# A nanobody against a DUF4388 domain protein: stepwise side-chain swaps and their predicted effects

The target was a DUF4388 domain-containing protein from Dictyoglomus, possibly one domain of a longer chain. The binder was a nanobody. Residues are numbered sequentially along each chain, not by an antibody scheme.

Target sequence: MFLEGKLEALDFITLISFLTYSNKTGILEISINHNEGLIFIYNGEVYNVYYNKRWGKDALFEIVLYEYIDFCFIEGNYKVERKIWDRSEKIILELLKDYDERKALELCSVNV

The site lay mostly on β-strands. Apolar target residues such as I27, L38, F40, C72 and I74 sat among acidic ones (E4, E29, E36, D70), with K53, W55 and Y78 on neighbouring loops.

Starting binder sequence: EVQLVESGGGLVQAGGSLRLSCVASGIILDNQVHAWYRQPPGNERDWVATILDDVLVYADSVKGRFTVSRDNAKNTLYLQMNSLEPEDTATYYCWDLRNKIWGQGTLVTVSS

Predicted complex (target, then binder):
């Protein structure tokens, strides 16, 4: 399956949820402003992320901050080292919590 | 003005080798997602390999036989193809995620 588009951050979490609950295996390629990343998924489990010269869970959480994400999903099986051991359900909930917290901080920034 | 131009295709016997080039203009290859795809005659475009920084990922069908590399000074992406099989016969394309553009393609024909 080859899927591409552009999403807001919340819609990006929805895309991740779809790929995980549909038990997809592949690479989600992303482009955000001037940075790009790779999200590695096997049988619906996000098991590693590369973004901004970093690997792992922290890289994934950095991605969620951005409003607009260009993406391309490539179905296929690869082998990169596993660095995310949390279940996908937990990761999705943490992503949603982190998104909500950062949006709350943005709303508290007063434009005068 | 953003262009990707593939070259290096041709006729080669099974077991042979070929190196494809993708010269980019109007974009910088460094720190961006680029990929090689191929389209066998009468079939859909299939993913071959992706490069982002030092991260290289390959389709199972080419793993161990194909190698992607990048020369930033020449703004050129390479695909080294070894141990070619008739099933590798296709038009090969390079892909740029950020601008969502394809090159024109270069035909590789592998004879038995």
């Amino acid at each position: 399956m080859f899927l591409e588009g552009k999403l807001e951050a919340l819609d990006f979490i929805t895309l991740i949820s779809f790929l995980t609950y549909s038990n997809k295996t592949g690479i989600l390629e992303i482009s955000i402003n001037h940075n790009e990343g790779l999200i590695f998924i096997y049988n619906g489990e996000v098991y590693n992320v590369y973004y901004n010269k970093r690997w792992g869970k922290d890289a994934l959480f950095e991605i969620v901050l951005y409003e607009y994400i260009d993406f391309c999903f490539i179905e296929g099986n690869y082998k990169v080292e596993r660095k995310i051991w949390d279940r996908s359900e937990k990761i999705i909930l943490e992503l949603l919590k982190d998104y909500d917290e950062r949006k709350a901080l943005e709303l508290c920034s007063v434009n005068v | 003005e953003v262009q990707l131009v593939e070259s290096g295709g041709g006729l080669v016997q099974a077991g042979g080798s070929l190196r494809l080039s993708c010269v980019a203009s109007g974009i910088i290859l460094d720190n961006q997602v680029h990929a090689w795809y191929r389209q066998p005659p009468g079939n859909e475009r299939d993913w071959v390999a992706t490069i982002l920084d030092d991260v290289l990922v390959y389709a199972d069908s080419v793993k161990g036989r194909f190698t992607v590399s990048r020369d930033n000074a020449k703004n050129t992406l390479y695909l080294q193809m070894n141990s070619l099989e008739p099933e590798d016969t296709a038009t090969y394309y390079c892909w740029d995620l950020r601008n969502k553009i394809w090159g024109q393609g270069t035909l590789v024909t592998v004879s038995s």

Every structure and every effect described here was computed from models; nothing was measured at the bench. Each step was compared with the incumbent, the best design up to that point.

## 1. N31G, L52H, L56P

The N31G/L52H/L56P form of the binder was predicted to grip the target far less tightly, and the starting design stayed the incumbent. In that design, binder N31 (CDR1) hydrogen-bonded to target K53, and L52 (CDR2) packed against E36, G37, L38 and Y50; L56 had no steady contact. The variant's modelled placement was too uncertain to read new contacts. Loss of the apolar L52 side chain may have contributed, but the three swaps cannot be separated.

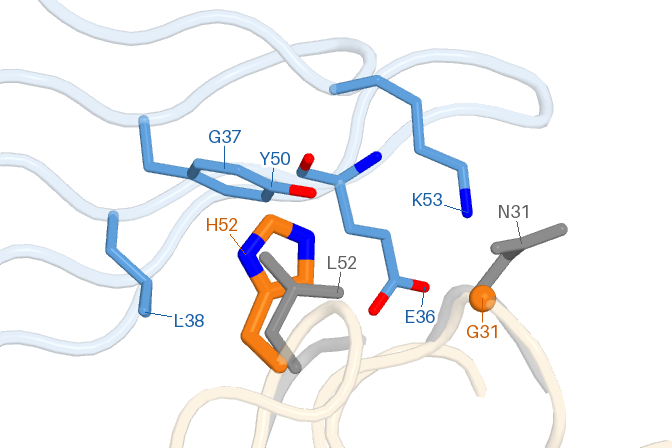
Close-up of L52H and N31G laid onto the earlier design's pose, with the old side chains in gray, the new ones in orange and target residues E36, G37, L38, Y50 and K53 in blue. The close-ups each come from a single predicted structure, whose polar contacts are dashed; the description keeps to bonds found in a majority of the models.

## 2. V33A, L97V, K100N

After V33A, L97V and K100N together, the predicted affinity for the target was far lower, so the incumbent was kept. Binder V33 (CDR1) had packed on target E29 and E36, its backbone hydrogen-bonding to E36. L97 (CDR3) had covered E29, I30 and S31, while K100 (CDR3) had formed a salt bridge with D70. No reliable pose emerged for the variant. All three new side chains were smaller, and K100N also removed a positive charge, which probably hurt beside D70; the share of each swap is unknown.

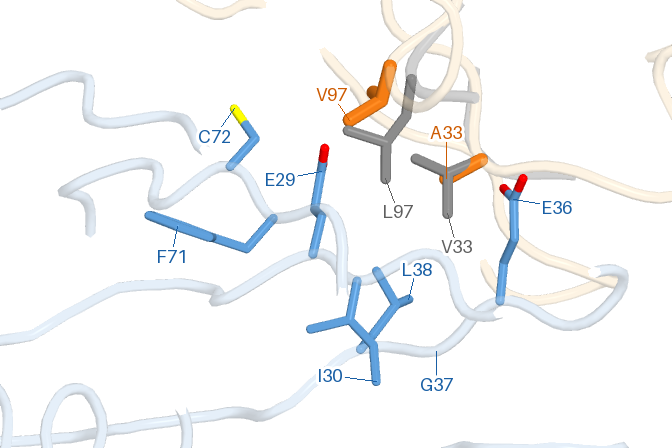
Close-up of L97V and V33A laid onto the earlier design's pose, with target residues E29, I30, E36, G37, L38, F71 and C72.

## 3. V33S, L97F, K100R

In silico, the affinity of the V33S/L97F/K100R variant improved over the running best, and it became the new incumbent. S33 exchanged packing for a hydrogen bond to target E29 and kept its backbone bond to E36. F97 still covered E29, I30 and S31 and now reached E36, F71 and C72. R100 formed salt bridges with both E4 and D70, and its side chain hydrogen-bonded to the backbone of F71. The whole pose shifted, costing N31 its bond to K53. The broader aromatic and charged contacts plausibly helped, though the gain belongs to the set.

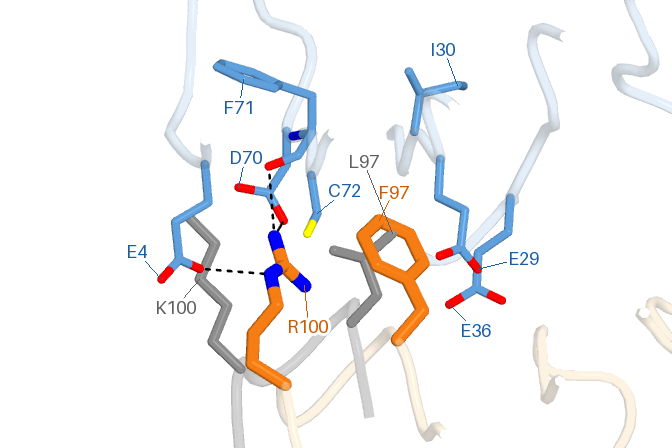
Close-up of L97F and K100R, with target residues E4, E29, I30, E36, D70, F71 and C72.

## 4. L52Y, F97R, R98Q

The verdict on L52Y, F97R and R98Q was strongly reduced binding, as predicted by the model, and the incumbent stood. Before the swaps, binder F97 packed across target E29, I30, S31, E36, F71 and C72. R98 (CDR3) paired its charge with E36 and hydrogen-bonded to the backbone of the target's H34. The new complex had no dependable pose. One likely factor was the loss of the aromatic ring at 97, but the swaps came together and none can be blamed alone.

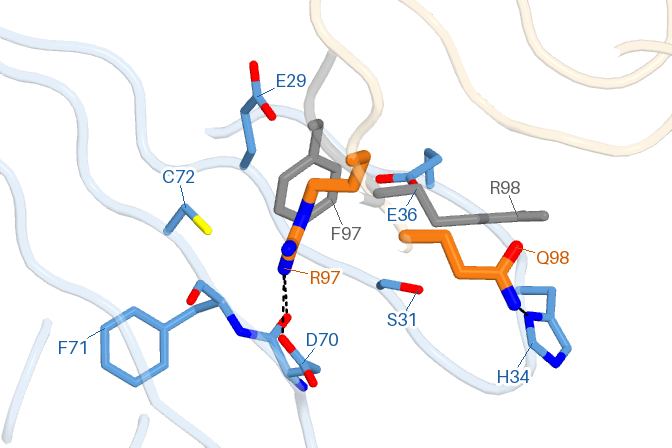
Close-up of F97R and R98Q, with target residues E29, S31, H34, E36, D70, F71 and C72.

## 5. L52G, V57L, R98K

The L52G/V57L/R98K form of the binder was predicted to grip the target less tightly, and it was set aside. G52 was left with only a marginal touch on target E36, where L52 had packed on four residues. L57 (CDR2) gained L38 and Y50 and kept W55, but lost F40. K98 made no steady contact, so the salt bridge to E36 was gone. The lost contacts at 52 and 98 may have outweighed the gains at 57, though the model cannot apportion the drop.

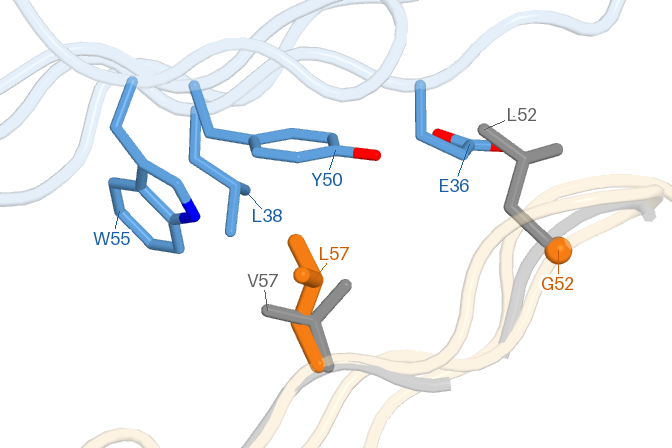
Close-up of V57L and L52G, with the old binder laid onto the new pose and target residues E36, L38, Y50 and W55.

## 6. V57M

After V57M, the predicted affinity for the target was higher, and this variant became the incumbent. Binder V57 had packed on target F40 and W55. M57 kept both and added L38 and Y50, while L52 lost its contact with G37. The longer apolar side chain probably filled this largely apolar patch better than valine did.

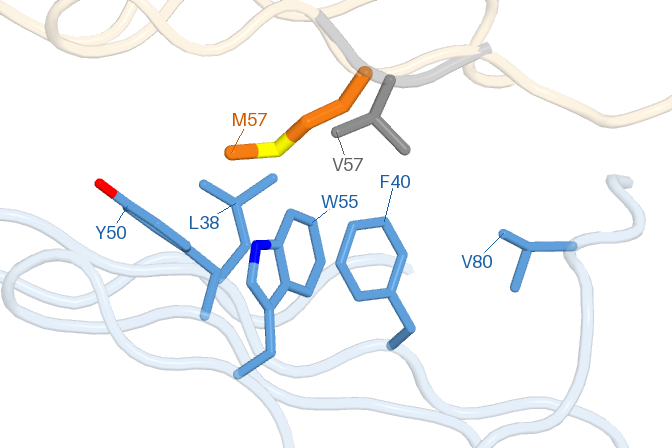
Close-up of V57M, with target residues L38, F40, Y50, W55 and V80.

## 7. S33I, D53T, R100K

In silico, the affinity of the S33I/D53T/R100K variant declined relative to the running best, and the incumbent remained. I33 packed on target E29 and E36 but lost both hydrogen bonds that S33 had made. T53 (CDR2) gave up D53's bond to Y50. K100 kept its salt bridge with D70 but not the one with E4. Framework contacts of D46 with N77 and of W47 with I27 also disappeared. Fewer polar contacts may explain the decline, without showing which swap mattered most.

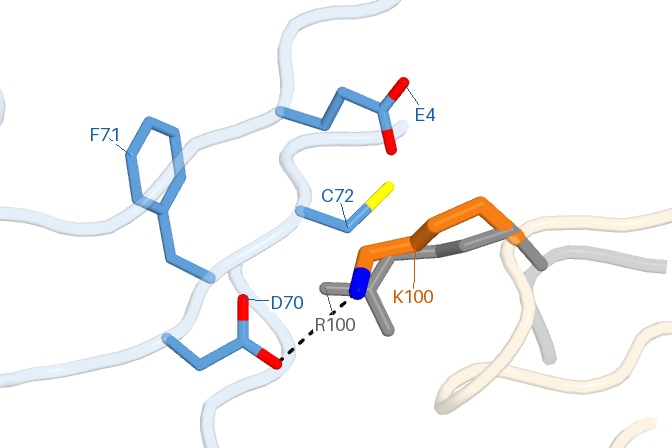
Close-up of R100K, with target residues E4, D70, F71 and C72.

## 8. R98L

The verdict on R98L was strongly reduced binding, according to the prediction, and the swap was not kept. In the incumbent's model, binder R98 only grazed target E36, and L98 did the same; the one other loss was M57's contact with Y50. These contacts do not account for so large a drop. Removing a positive charge near the acidic E36 is a possible reason.

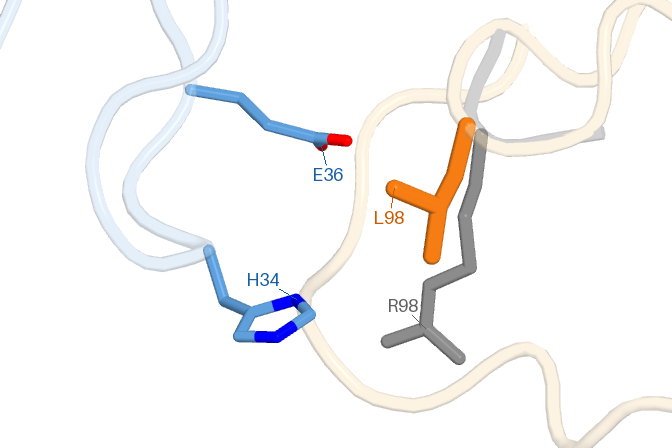
Close-up of R98L, with target residues H34 and E36.

## 9. R100K

The R100K form of the binder was predicted to grip the target about as tightly, so the incumbent was retained. R100 had packed on target E4 and C72, paired with E4 and D70, and hydrogen-bonded to the backbone of F71. K100 kept only the packing on C72. The thinner contact list does not explain the near tie; the positive charge, still present near acidic residues, may have been enough.

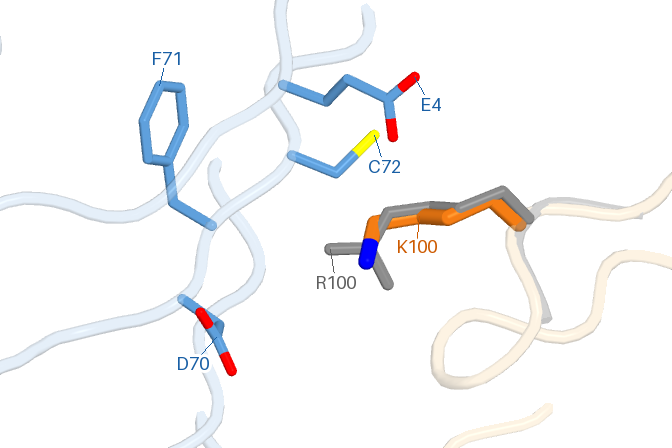
Close-up of R100K, with target residues E4, D70, F71 and C72.

## 10. F97I

After F97I, the predicted affinity for the target was far lower, and the incumbent stayed. I97 still packed on target E29 and E36 but lost I30, S31, F71 and C72. S33's backbone bond to E36 also vanished, while R98 gained packing on the target's H34. Isoleucine is apolar too, so the missing size and aromatic surface probably mattered more than polarity.

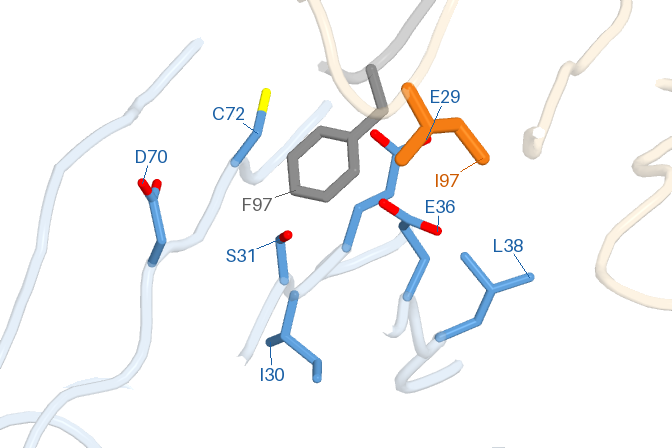
Close-up of F97I, with target residues E29, I30, S31, E36, L38, D70 and C72.

## 11. V55Y

In silico, the V55Y variant's affinity declined sharply relative to the running best, and V55 (CDR2) was kept. Both side chains packed on target Y50 and W55, so the local contacts were unchanged. Losses appeared elsewhere: D46 let go of N77, and W47 of I27. The much bulkier tyrosine may have disturbed how the binder sat.

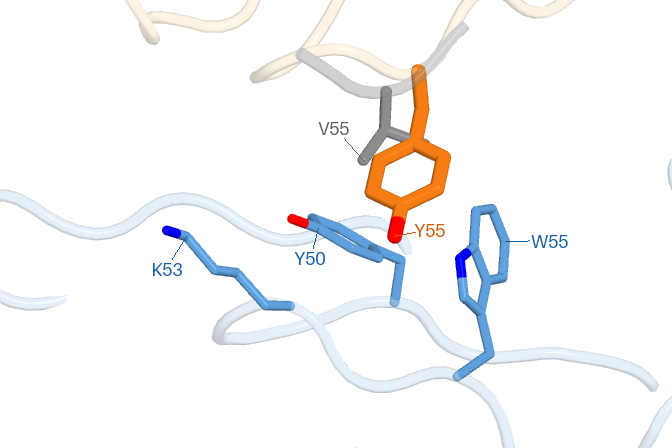
Close-up of V55Y, with target residues Y50, K53 and W55.

## 12. L52E

The verdict on L52E was essentially unchanged binding by prediction, and the incumbent was carried on. L52 had packed on target E36, L38 and Y50. E52 kept E36 and Y50 but placed a like charge close to E36. Next door, D53 traded its hydrogen bond to Y50 for a salt bridge with K53. That new pairing may have offset the repulsion.

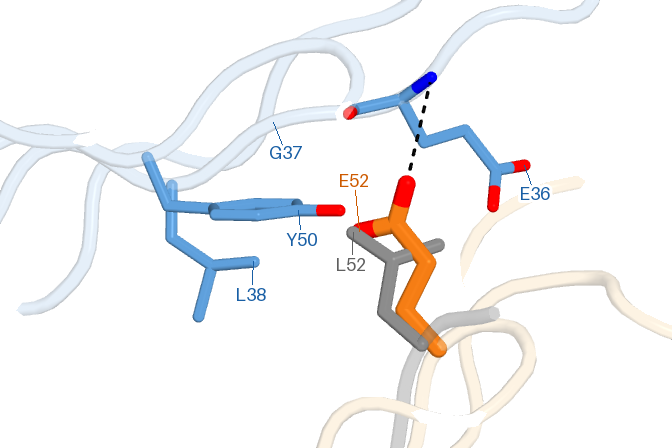
Close-up of L52E, with target residues E36, G37, L38 and Y50.

## 13. L52Q

The L52Q form of the binder was predicted to grip the target about as tightly, and it did not replace the incumbent. Q52 kept its packing on target E36, and its side chain hydrogen-bonded to the backbone of that residue. Contacts with L38 and Y50 were lost, as was D53's bond to Y50. The new polar contact perhaps compensated for the lost packing.

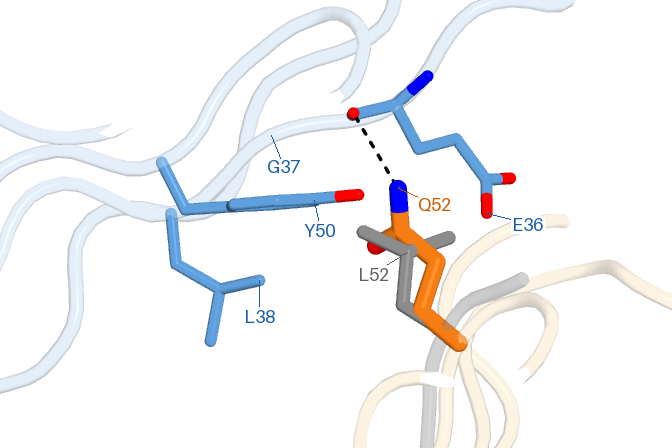
Close-up of L52Q, with target residues E36, G37, L38 and Y50.

## 14. L52N, F97L, R100S

After L52N, F97L and R100S together, the predicted affinity for the target was far lower, and the incumbent stood. The swaps replaced F97, which spanned target residues from E29 to C72, and R100, which paired with E4 and D70. No trustworthy pose was available for the variant. Losing the ring and the positive charge at once was probably costly, but the combination hides their separate weights.

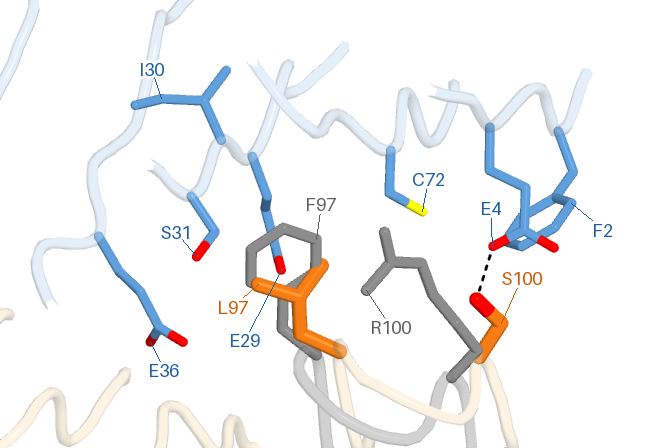
Close-up of F97L and R100S, with target residues F2, E4, E29, I30, S31, E36 and C72.

## 15. D54I, M57Y, R100T

In silico, the affinity of the D54I/M57Y/R100T variant declined sharply relative to the running best, so nothing was carried forward. M57 had packed on target L38, F40, Y50 and W55, and R100 had paired with E4 and D70; D54 (CDR2) had come only marginally near K53. The variant's placement could not be trusted. Loss of R100's charge is one plausible cause, not an isolated one.

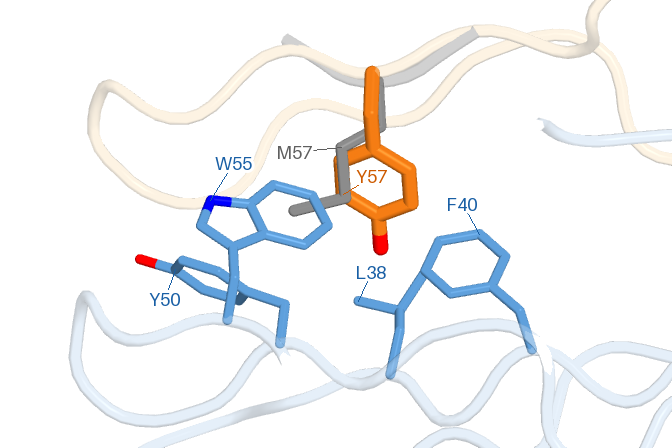
Close-up of M57Y laid onto the earlier design's pose, with target residues L38, F40, Y50 and W55.

## 16. L52F, D53A, W95I

The verdict on L52F, D53A and W95I was strongly reduced binding, again a prediction, and the incumbent stayed. W95 (CDR3) had packed on target F2, C72 and I74 and hydrogen-bonded to E29, while D53 had bonded to Y50. The model gave no firm pose for the replacement. Isoleucine cannot supply tryptophan's aromatic surface or its hydrogen bond, which may have mattered, but three swaps were in play.

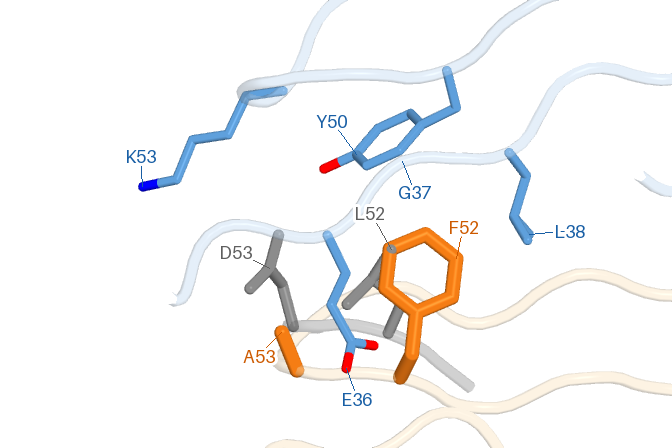
Close-up of L52F and D53A, with target residues E36, G37, L38, Y50 and K53.

## 17. H34N

The H34N form of the binder was predicted to grip the target more tightly, and it became the incumbent. Neither the binder's H34 (CDR1) nor N34 made any steady contact with the target, and no other contact was seen to change. The contacts therefore leave the gain unexplained.

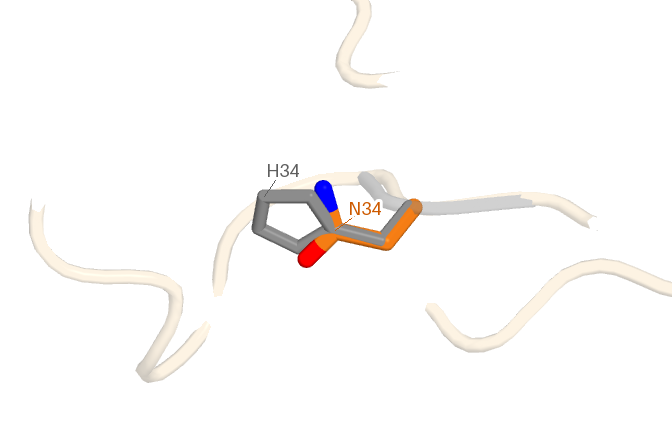
Close-up of H34N, where no target residue is close enough to be drawn.

## 18. S33V

After S33V, the predicted affinity for the target was lower, and S33 was kept. Valine retained the backbone bond to target E36 and packed on E29, E36 and L38, but lost the side-chain hydrogen bond to E29. D46 also lost N77, and W47 lost I27. An apolar side chain facing two glutamates was probably a poorer match than serine's hydroxyl.

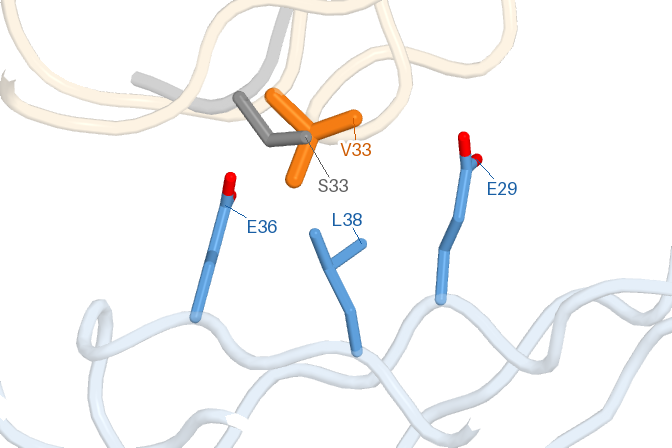
Close-up of S33V, with target residues E29, E36 and L38.

## 19. F97Y

In silico, the F97Y variant's affinity declined relative to the running best, and F97 was retained. Y97 lost target F71 but kept E29, I30, S31, E36 and C72, and its side chain hydrogen-bonded to the backbones of S31 and D70. K63 also gained a salt bridge with E81. The contacts alone would not suggest a decline; the cost of placing a polar hydroxyl in a packed spot is one possible reason.

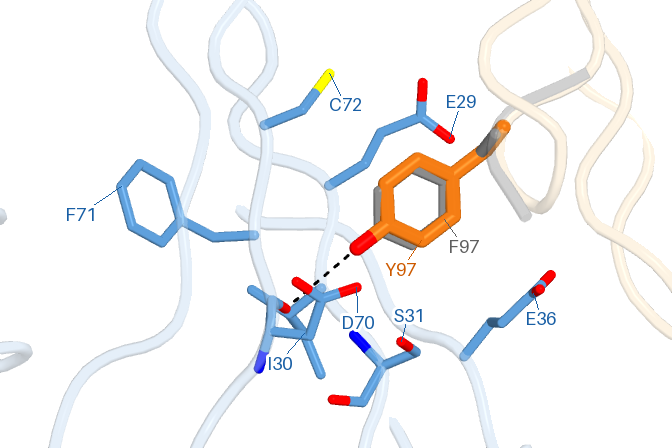
Close-up of F97Y, with target residues E29, I30, S31, E36, D70, F71 and C72.

## The final design

The best design overall was the incumbent from step 17, carrying V33S, H34N, V57M, L97F and K100R. Its predicted binding was far better than the starting design's, and its modelled interface was confident.

Final binder sequence: EVQLVESGGGLVQAGGSLRLSCVASGIILDNQSNAWYRQPPGNERDWVATILDDVLMYADSVKGRFTVSRDNAKNTLYLQMNSLEPEDTATYYCWDFRNRIWGQGTLVTVSS

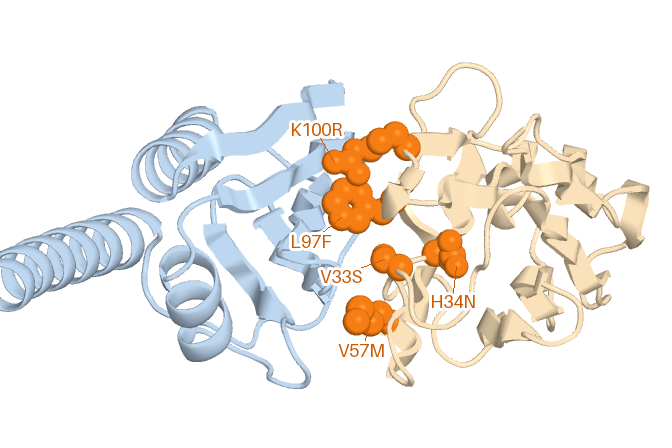
The whole final complex, with the target in pale blue, the binder in pale orange and the side chains that differ from the start as orange spheres.

## What this target wants from a binder

The predictions favored a large, purely apolar aromatic at binder position 97, lying across target E29, I30, S31, E36, F71 and C72. Phenylalanine did better than tyrosine and much better than isoleucine. At 57, methionine suited the patch formed by L38, F40, Y50 and W55 better than valine.

Around this core, the acidic target residues favored positive charge. Position 98 called for arginine near E36, since leucine alone was far worse. At 100, near E4 and D70, arginine and lysine were predicted to be nearly equal, while uncharged residues appeared only in losing combinations. Position 33 favored serine, which could bond to E29, over valine.

Position 52 was tolerant: leucine, glutamate and glutamine came out about level, although several other residues there featured in losing sets. Position 55 favored valine, and tyrosine's bulk was best avoided. W95 and D53 made useful-looking contacts, but they were replaced only alongside other residues, so their importance remains likely rather than shown. Asparagine at 34 was favored for reasons the contacts do not reveal.